# Editing a minibinder against a Myxococcia WD40 protein

The target is the anaphase-promoting complex subunit 4 WD40 domain-containing protein from Myxococcia.

Target sequence: MLCGLLAYCISNTAKVQDMTRHSGGSMSLRGAFLSEDTTLFAGKDVWRMTYSPDQKYITMVINAYKHDSSIALFDAKTGRHIRSFEQEGLFDVEFRSDSQAMIGISSKKSVMWDVNNKKVLLTLHNVESGESPSAIRFSPSGAELAVINTNGILRLWTCP

Starting binder sequence: MSLTRSELEELFFEVIYELDEADPDISPKELARRAKERIDAEFEARGLPKAFEAVPAGSAKAEPPEDPSPFAGNFEEVQAYRLTPEADAALQ

Modelled complex:
């Protein structure tokens, strides 16, 4: 029932790009997730479906790259929408290994969210001309953030 | 022998991942130094120009949360590298 419901929602309300794995094994699930809240998808593009590391959550980027983009967070077992995190210019999401924080990666600025209460934990500003992230990853320990920018600058941040 | 920008990005993350897994207590500066060394070595092995030059830390900004938190960490830029113009021109 839950898998059929997401397929129904996708076929009637939104486009979902198949997130076939190119960069790693965390992107193995395709088209099986369901949500009963069809208003999230009405007339919108859905991008970057990802499980959290603890597999309790699924995230999707809604209207990627746009002024009204958001991260939609779902309970992975039930498919119910939990909350959304509004952030302009989103195109990717990276979870911390404990699944309690995630970075919304954006052409404007990247924001680390507390998954449980929707509070901002950190904002990374793109201060140099032409500096926009192409990818951000936590190290496995969670002690570092590695940032690769489109202008050829690589940055390493420490996360105590 | 060529290398794409996407392959460089994957290599950088793989190197960071491997170094951190091998030594979770590695200092962030040593991690950055070893990561640069491994990437420069890969460029040399492929006959490509030197990959990176150092960029002074502090050219990017992290903004702390608006609400105080006893568990909010201090995020600090450890190191930045810039792709050399020669290496950038050599990538596909």
């Amino acid at each position: 029932m839950l898998c059929g419901l997401l397929a129904y929602c996708i076929s009637n309300t939104a486009k979902v790009q198949d997130m076939t794995r190119h960069s790693g094994g965390s992107m193995s699930l395709r088209g099986a997730f369901l949500s009963e809240d069809t208003t999230l998808f009405a007339g919108k593009d859905v991008w970057r479906m990802t499980y959290s590391p603890d597999q309790k959550y699924i995230t999707m980027v809604i209207n990627a790259y746009k002024h009204d983009s958001s991260i939609a967070l779902f309970d992975a077992k039930t498919g119910r929408h939990i909350r959304s995190f509004e952030q302009e210019g989103l195109f990717d999401v990276e979870f911390r290994s404990d699944s309690q924080a995630m970075i919304g990666i954006s052409s404007k600025k990247s924001v680390m969210w507390d998954v449980n209460n929707k509070k901002v934990l950190l904002t990374l500003h793109n201060v140099e001309s032409g500096e926009s992230p192409s990818a951000i990853r936590f190290s496995p320990s969670g002690a570092e953030l590695a940032v690769i920018n489109t202008n050829g600058i690589l940055r390493l941040w420490t996360c105590p | 022998m060529s290398l794409t920008r996407s392959e460089l990005e994957e290599l950088f993350f793989e190197v960071i991942y491997e170094l951190d897994e091998a030594d979770p207590d590695i200092s962030p500066k040593e991690l950055a130094r070893r990561a640069k060394e491994r990437i420069d070595a890969e460029f040399e092995a492929r006959g490509l120009p030197k990959a990176f030059e150092a960029v002074p830390a502090g050219s990017a900004k992290a903004e702390p949360p608006e609400d105080p938190s006893p568990f909010a960490g201090n995020f600090e830029e450890v190191q930045a590298y810039r792709l050399t113009p020669e290496a950038d021109a050599a990538l596909q």

All structures and effects on binding here are a prediction model's presumably sensible estimates, and none is measured.

## 1. E77M

Binder E77, on strand 2, lies against target R155 and W157 and forms a salt bridge with the arginine. Methionine is predicted to improve binding, and this mutant becomes the working design. M77 touches both residues, although the salt bridge disappears, as does the hydrogen bond from binder S59 to target R155. A flexible nonpolar chain may suit the tryptophan ring and the arginine's hydrocarbon stem well enough to compensate.

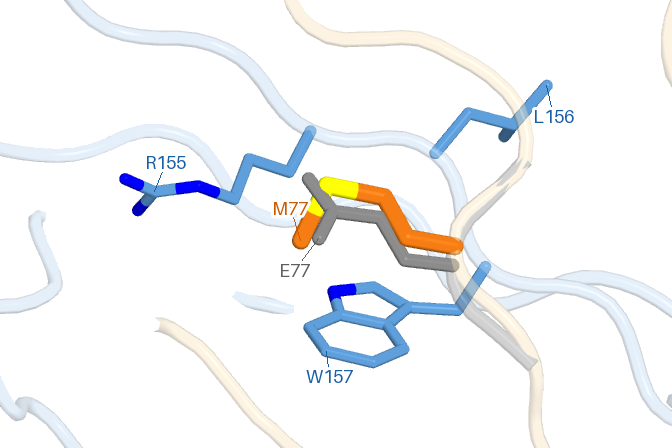
E77M beside target R155, L156 and W157, with the old side chain gray, the new one orange and target residues blue. Here and below, any dashes link polar atoms that lie close in one sampled model; the text follows the consensus of the predictions, so the two can differ.

## 2. A32G

In binder helix 2, A32 only grazes target L156. With glycine the modelled interaction gets weaker, so the mutant is dropped. G32 remains just as marginal, while binder K61 and V78 lose contact with target H125 and W157, respectively. Glycine may loosen the helix, but the local contacts offer no explanation.

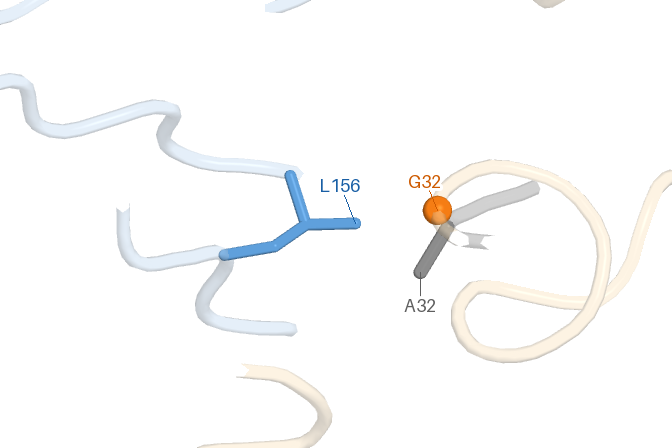
A32G with target L156.

## 3. V55I

V55 sits in a binder loop without a consistent target contact. Isoleucine improves predicted binding and is kept. I55 reaches target I153, and binder L83 gains contact with target G152. The extra carbon probably closes a small gap between hydrophobic side chains.

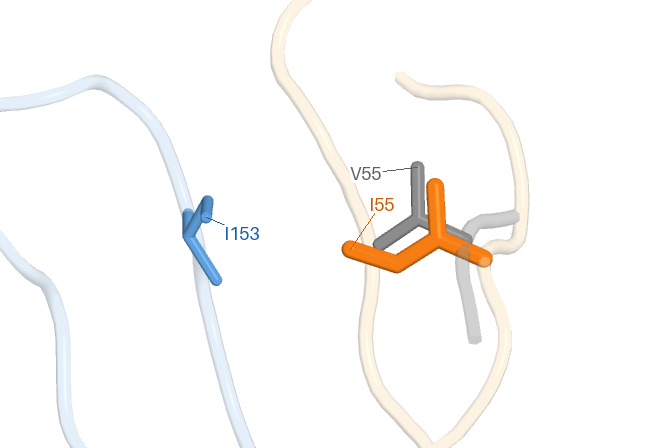
V55I with target I153.

## 4. P28G/A32G

Both edits fall in binder helix 2, where P28 rests on target T158 and A32 skims target L156. The modelled interaction gets stronger, and both glycines enter the working design.

Neither makes much contact, but binder F75, M77 and V78 now meet target E144, V127 and L156, respectively, while hydrogen bonds to target S134 and the H125 backbone are lost. Removing bulk may let strand 2 and its preceding loop settle differently. A32G alone was unfavorable, which points to P28G or the combination.

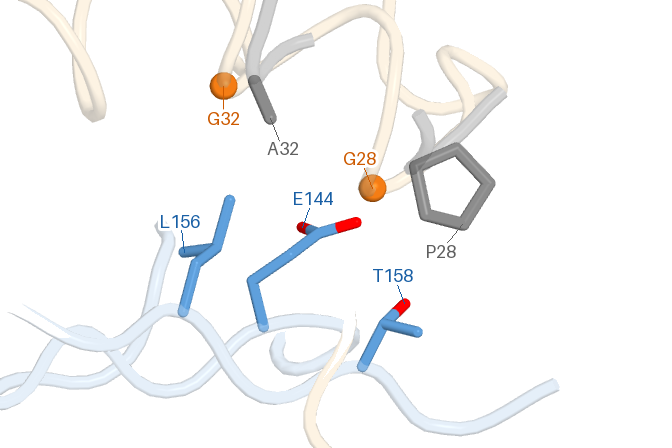
P28G/A32G with target E144, L156 and T158.

## 5. N74Y

Binder loop residue N74 brushes T158, C159 and P160 at the end of the target chain. Tyrosine is predicted to impair binding, and asparagine stays. Y74 leans on target C159, but binder A72 loses target L121, suggesting that accommodating the ring disturbs the loop.

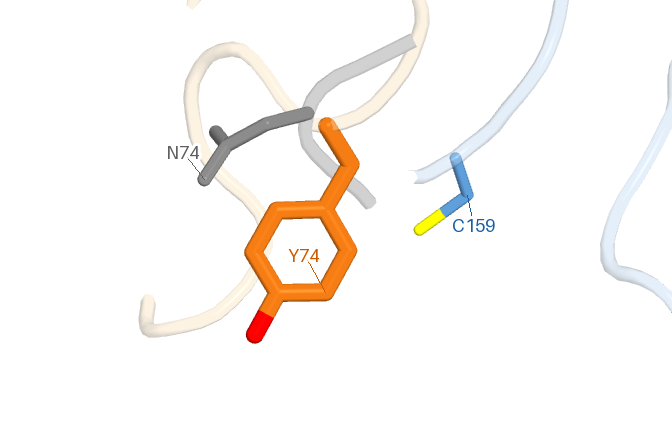
N74Y with target C159.

## 6. I55V/E63Q

Of these binder loop residues, I55 touches target I153, while E63 lies against target T123, pairs with its backbone and hydrogen-bonds to target H125. Predicted binding is reduced, and neither edit is kept. Q63 preserves the hydrogen bonds and shifts its packing toward H125, whereas V55 no longer reaches I153. Undoing the gain from mutant 3 is the likely cost, though E63Q is not tested separately.

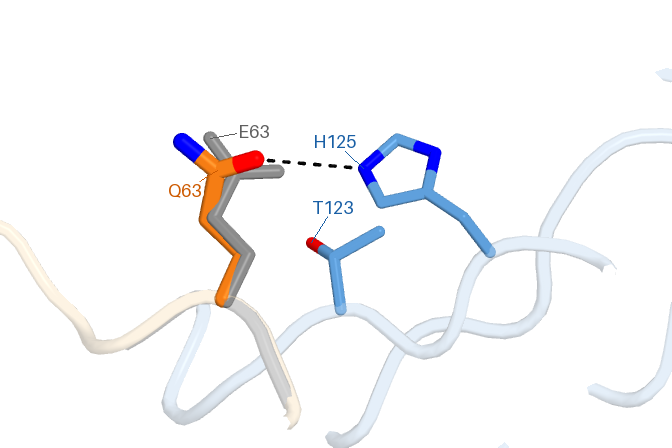
E63Q with target T123 and H125.

## 7. G32A/V78D

Binder G32 is at the fringe of target L156. V78, on binder strand 2, pairs with the L156 backbone and rests against target L156 and T158. The modelled interaction gets much weaker, and the working design stands.

D78 retains the backbone pairing and hydrogen-bonds to T158, but gives up the packing against L156; A32 stays peripheral. Placing a carboxylate beside a leucine is plausibly costly, although restoring alanine may also undo part of mutant 4.

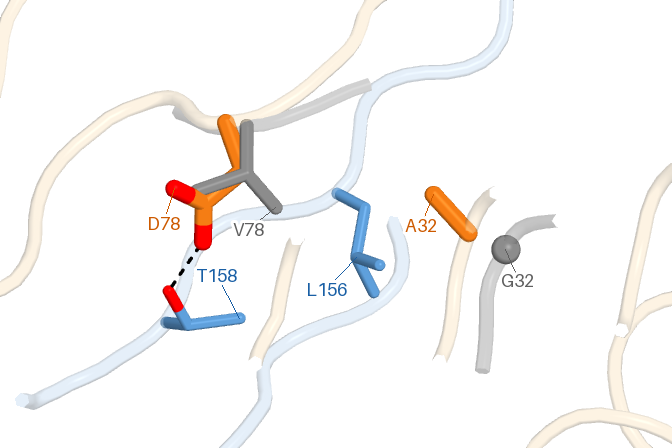
G32A/V78D with target L156 and T158.

## 8. F13Y

From binder helix 1, F13 nestles among target A135, R137, A146 and I148. Adding a hydroxyl reduces predicted binding, so phenylalanine remains. Y13 holds on to R137 alone. This largely nonpolar patch probably accommodates the hydroxyl poorly, displacing the ring.

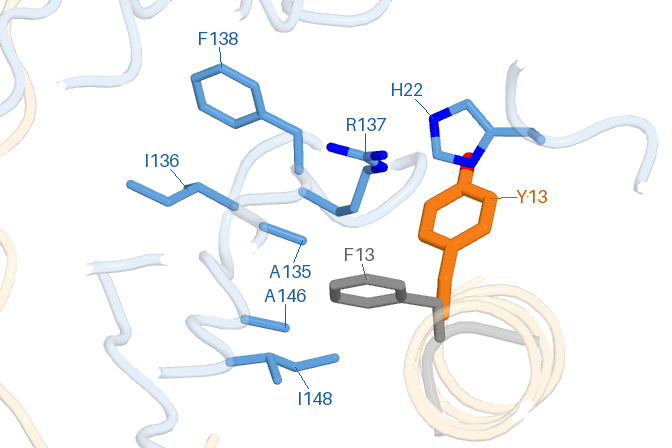
F13Y with target residues including A135, R137, A146 and I148.

## 9. E9L/F13Y/M77W

On binder helix 1, E9 touches target I148 and F13 occupies the adjoining patch; on strand 2, M77 meets target V127, R155 and W157. Together the edits are predicted to impair binding severely and are discarded. The binder cannot be placed reliably, so there are no new contacts to interpret. F13Y was already unfavorable alone, and the share of the other edits is unknown.

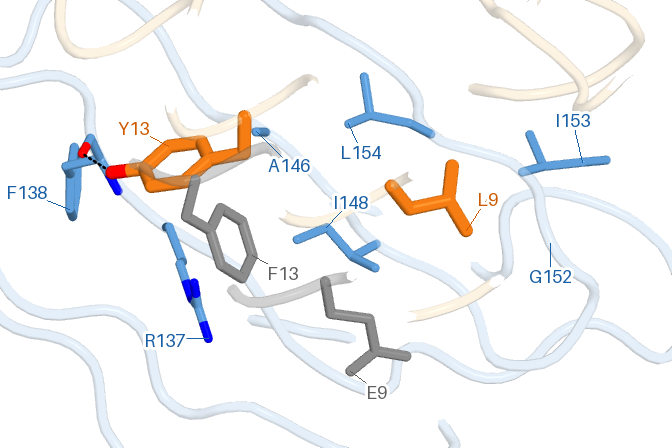
E9L and F13Y with target residues including R137, A146, I148 and L154.

## 10. I55L/F75M/L83V

In the binder's loops, I55 contacts target I153, and F75 spreads across target L122, A143, E144, L145, W157, T158 and C159. Binder L83, on strand 2, touches target G152 and pairs with its backbone. The modelled interaction weakens, and the mutant is set aside.

L55 and V83 keep their partners. M75 gains target L124 but loses A143, E144 and T158. Methionine may fill this site less well than an aromatic ring, though no edit is isolated.

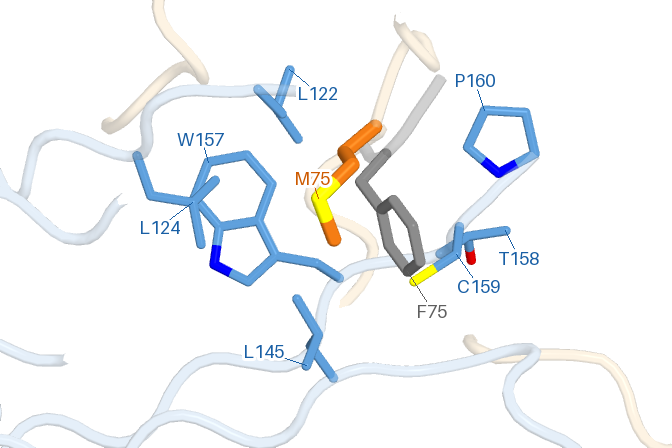
F75M with target residues including L122, L124, L145, W157 and C159.

## 11. E9R/N74E

Binder E9 lies against target I148, and binder N74 lightly meets the target's last residues. Predicted binding is sharply reduced, and both edits are rejected. R9 keeps I148 and adds target A135, E74 stays marginal, and binder R5 loses its hydrogen bond to the target N149 backbone. These changes hardly explain so large a drop; either charge change could contribute.

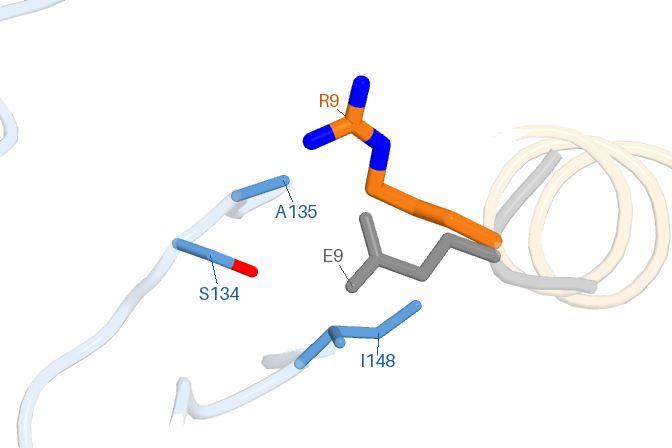
E9R with target S134, A135 and I148.

## 12. L31K/E76D

L31, on binder helix 2, touches target E144 and L156, while binder E76, on strand 2, pairs with the backbone of target T158. This pair is predicted to impair binding greatly and is not adopted.

K31 forms a salt bridge with E144 but leaves L156, and D76 keeps the backbone bond. The charge pair may not repay the lost hydrophobic contact, and aspartate's poor fit to strands could add to the cost.

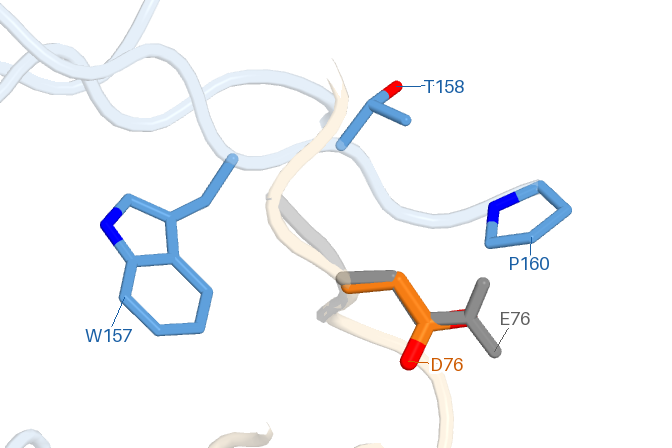
E76D with target W157, T158 and P160.

## 13. A80V

A80, on binder strand 2, makes only glancing contact with target L154 and R155. Valine weakens the modelled interaction, so alanine stays. V80 reaches R155 and the binder loop at 60–62 gains contacts, while binder M77 loses target V127. The contacts do not clearly account for the result, though crowding near R155 is possible.

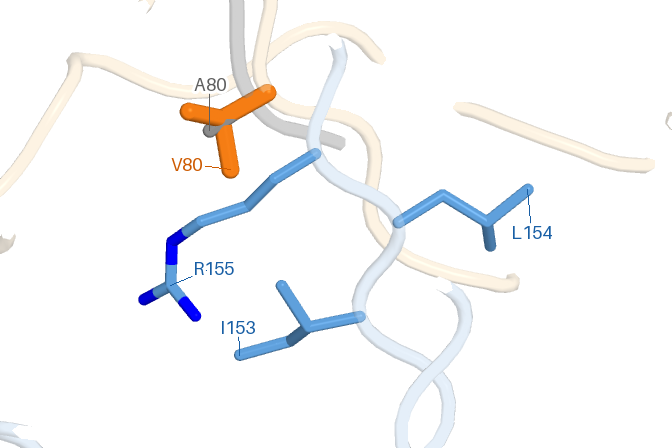
A80V with target I153, L154 and R155.

## 14. Q79K

Binder Q79, also on strand 2, touches target L156 and hydrogen-bonds to it backbone to backbone. Predicted binding is improved, and lysine joins the working design. K79 retains only the backbone bond, so no new contact explains the gain. A longer-range effect of its charge is one possibility.

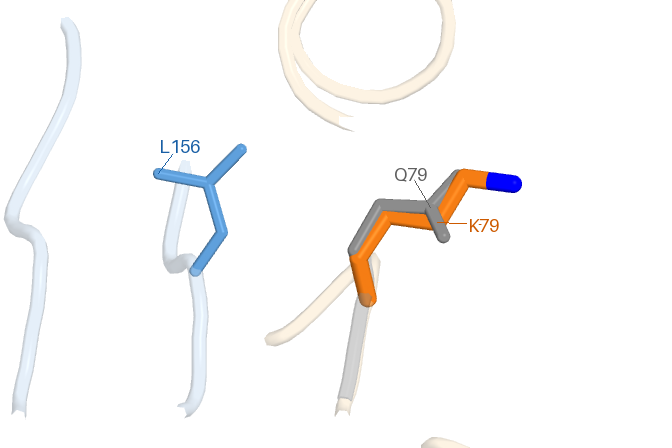
Q79K with target L156.

## 15. S59E/N74Y/M77E

In the binder's loops, S59 currently has no stable partner and N74 skims the target's end; binder M77 contacts target V127, R155 and W157. The combination reduces predicted binding, leaving the working design as it is.

E59 finds no partner, Y74 rests on target P160, and E77 regains the R155 salt bridge while losing V127. Mutants 1 and 5 suggest that both M77E and N74Y could contribute.

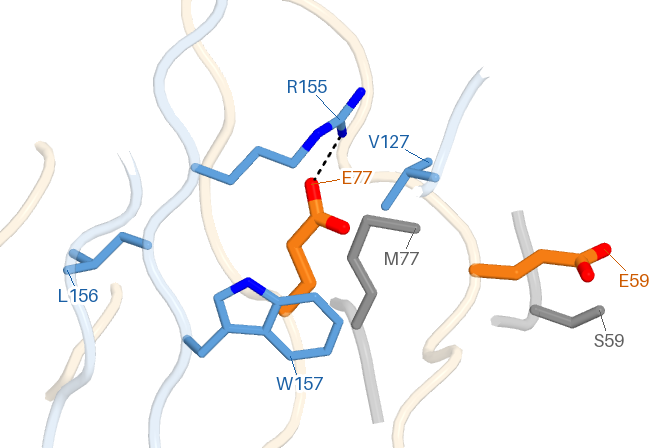
S59E and M77E with target V127, R155, L156 and W157.

## 16. L8F/P64L/M77E

L8, on binder helix 1, has no lasting target contact, and binder loop residue P64 grazes target L121. Binder M77 still meets target V127, R155 and W157. The modelled interaction gets stronger, and all three edits are kept.

F8 reaches target L154, L64 only brushes target L121 and L122, and E77 restores the salt bridge. Binder S59 and A60 also engage target R155, and binder K61 pairs with the target H125 backbone. The new aromatic contact may help, as may having serine rather than glutamate at 59 alongside E77, but the credit cannot be divided.

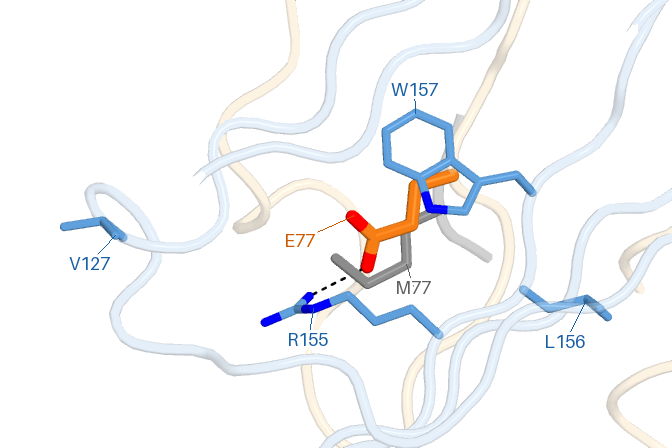
M77E with target V127, R155, L156 and W157.

## The final design and what the predictions favor

Mutant 16 is the best design overall, with predicted binding much improved over the start and a confidently modelled interface. It carries L8F/P28G/A32G/V55I/P64L/Q79K, with position 77 back at glutamate.

Final binder sequence: MSLTRSEFEELFFEVIYELDEADPDISGKELGRRAKERIDAEFEARGLPKAFEAIPAGSAKAELPEDPSPFAGNFEEVKAYRLTPEADAALQ

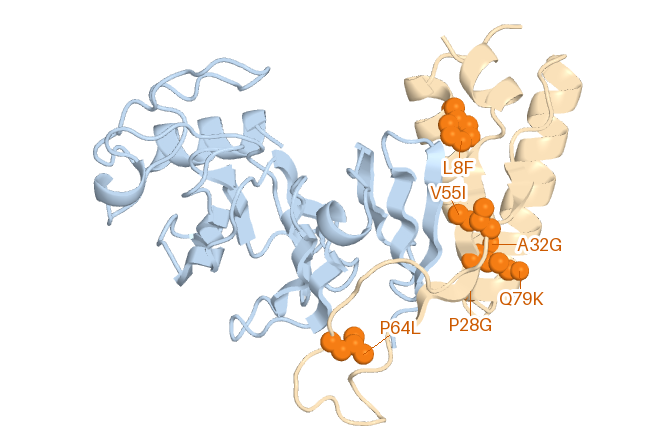
The final complex, with the target pale blue, the binder pale orange and side chains that differ from the start as orange spheres.

The predictions favor a binder whose strand 2 pairs with the target backbone at G152, L154, L156 and T158, while binder K61 and E63 pair with target H125 and T123. Nonpolar side chains surround this framework. Binder F8, F12 and F13 cover the surface around target I148 and L154, binder I55 reaches target I153, and binder L31 and V78 cover target L156. Binder F75 lies by target L122 and W157.

Polar contacts complete the interface, with binder E9, E10 and D20 meeting target S134, R137 and S141, respectively. Binder position 77 suits a long chain against target R155 and W157: methionine is favored as a single edit, yet glutamate serves in the final combination. The predictions also favor lysine at 79 and glycines together at 28 and 32.

They disfavor tyrosine at binder positions 13 and 74, and valine at 55 and 80. On the less certain evidence of combined edits, they also argue against charges at 31 or 78, or replacing E9 or F75.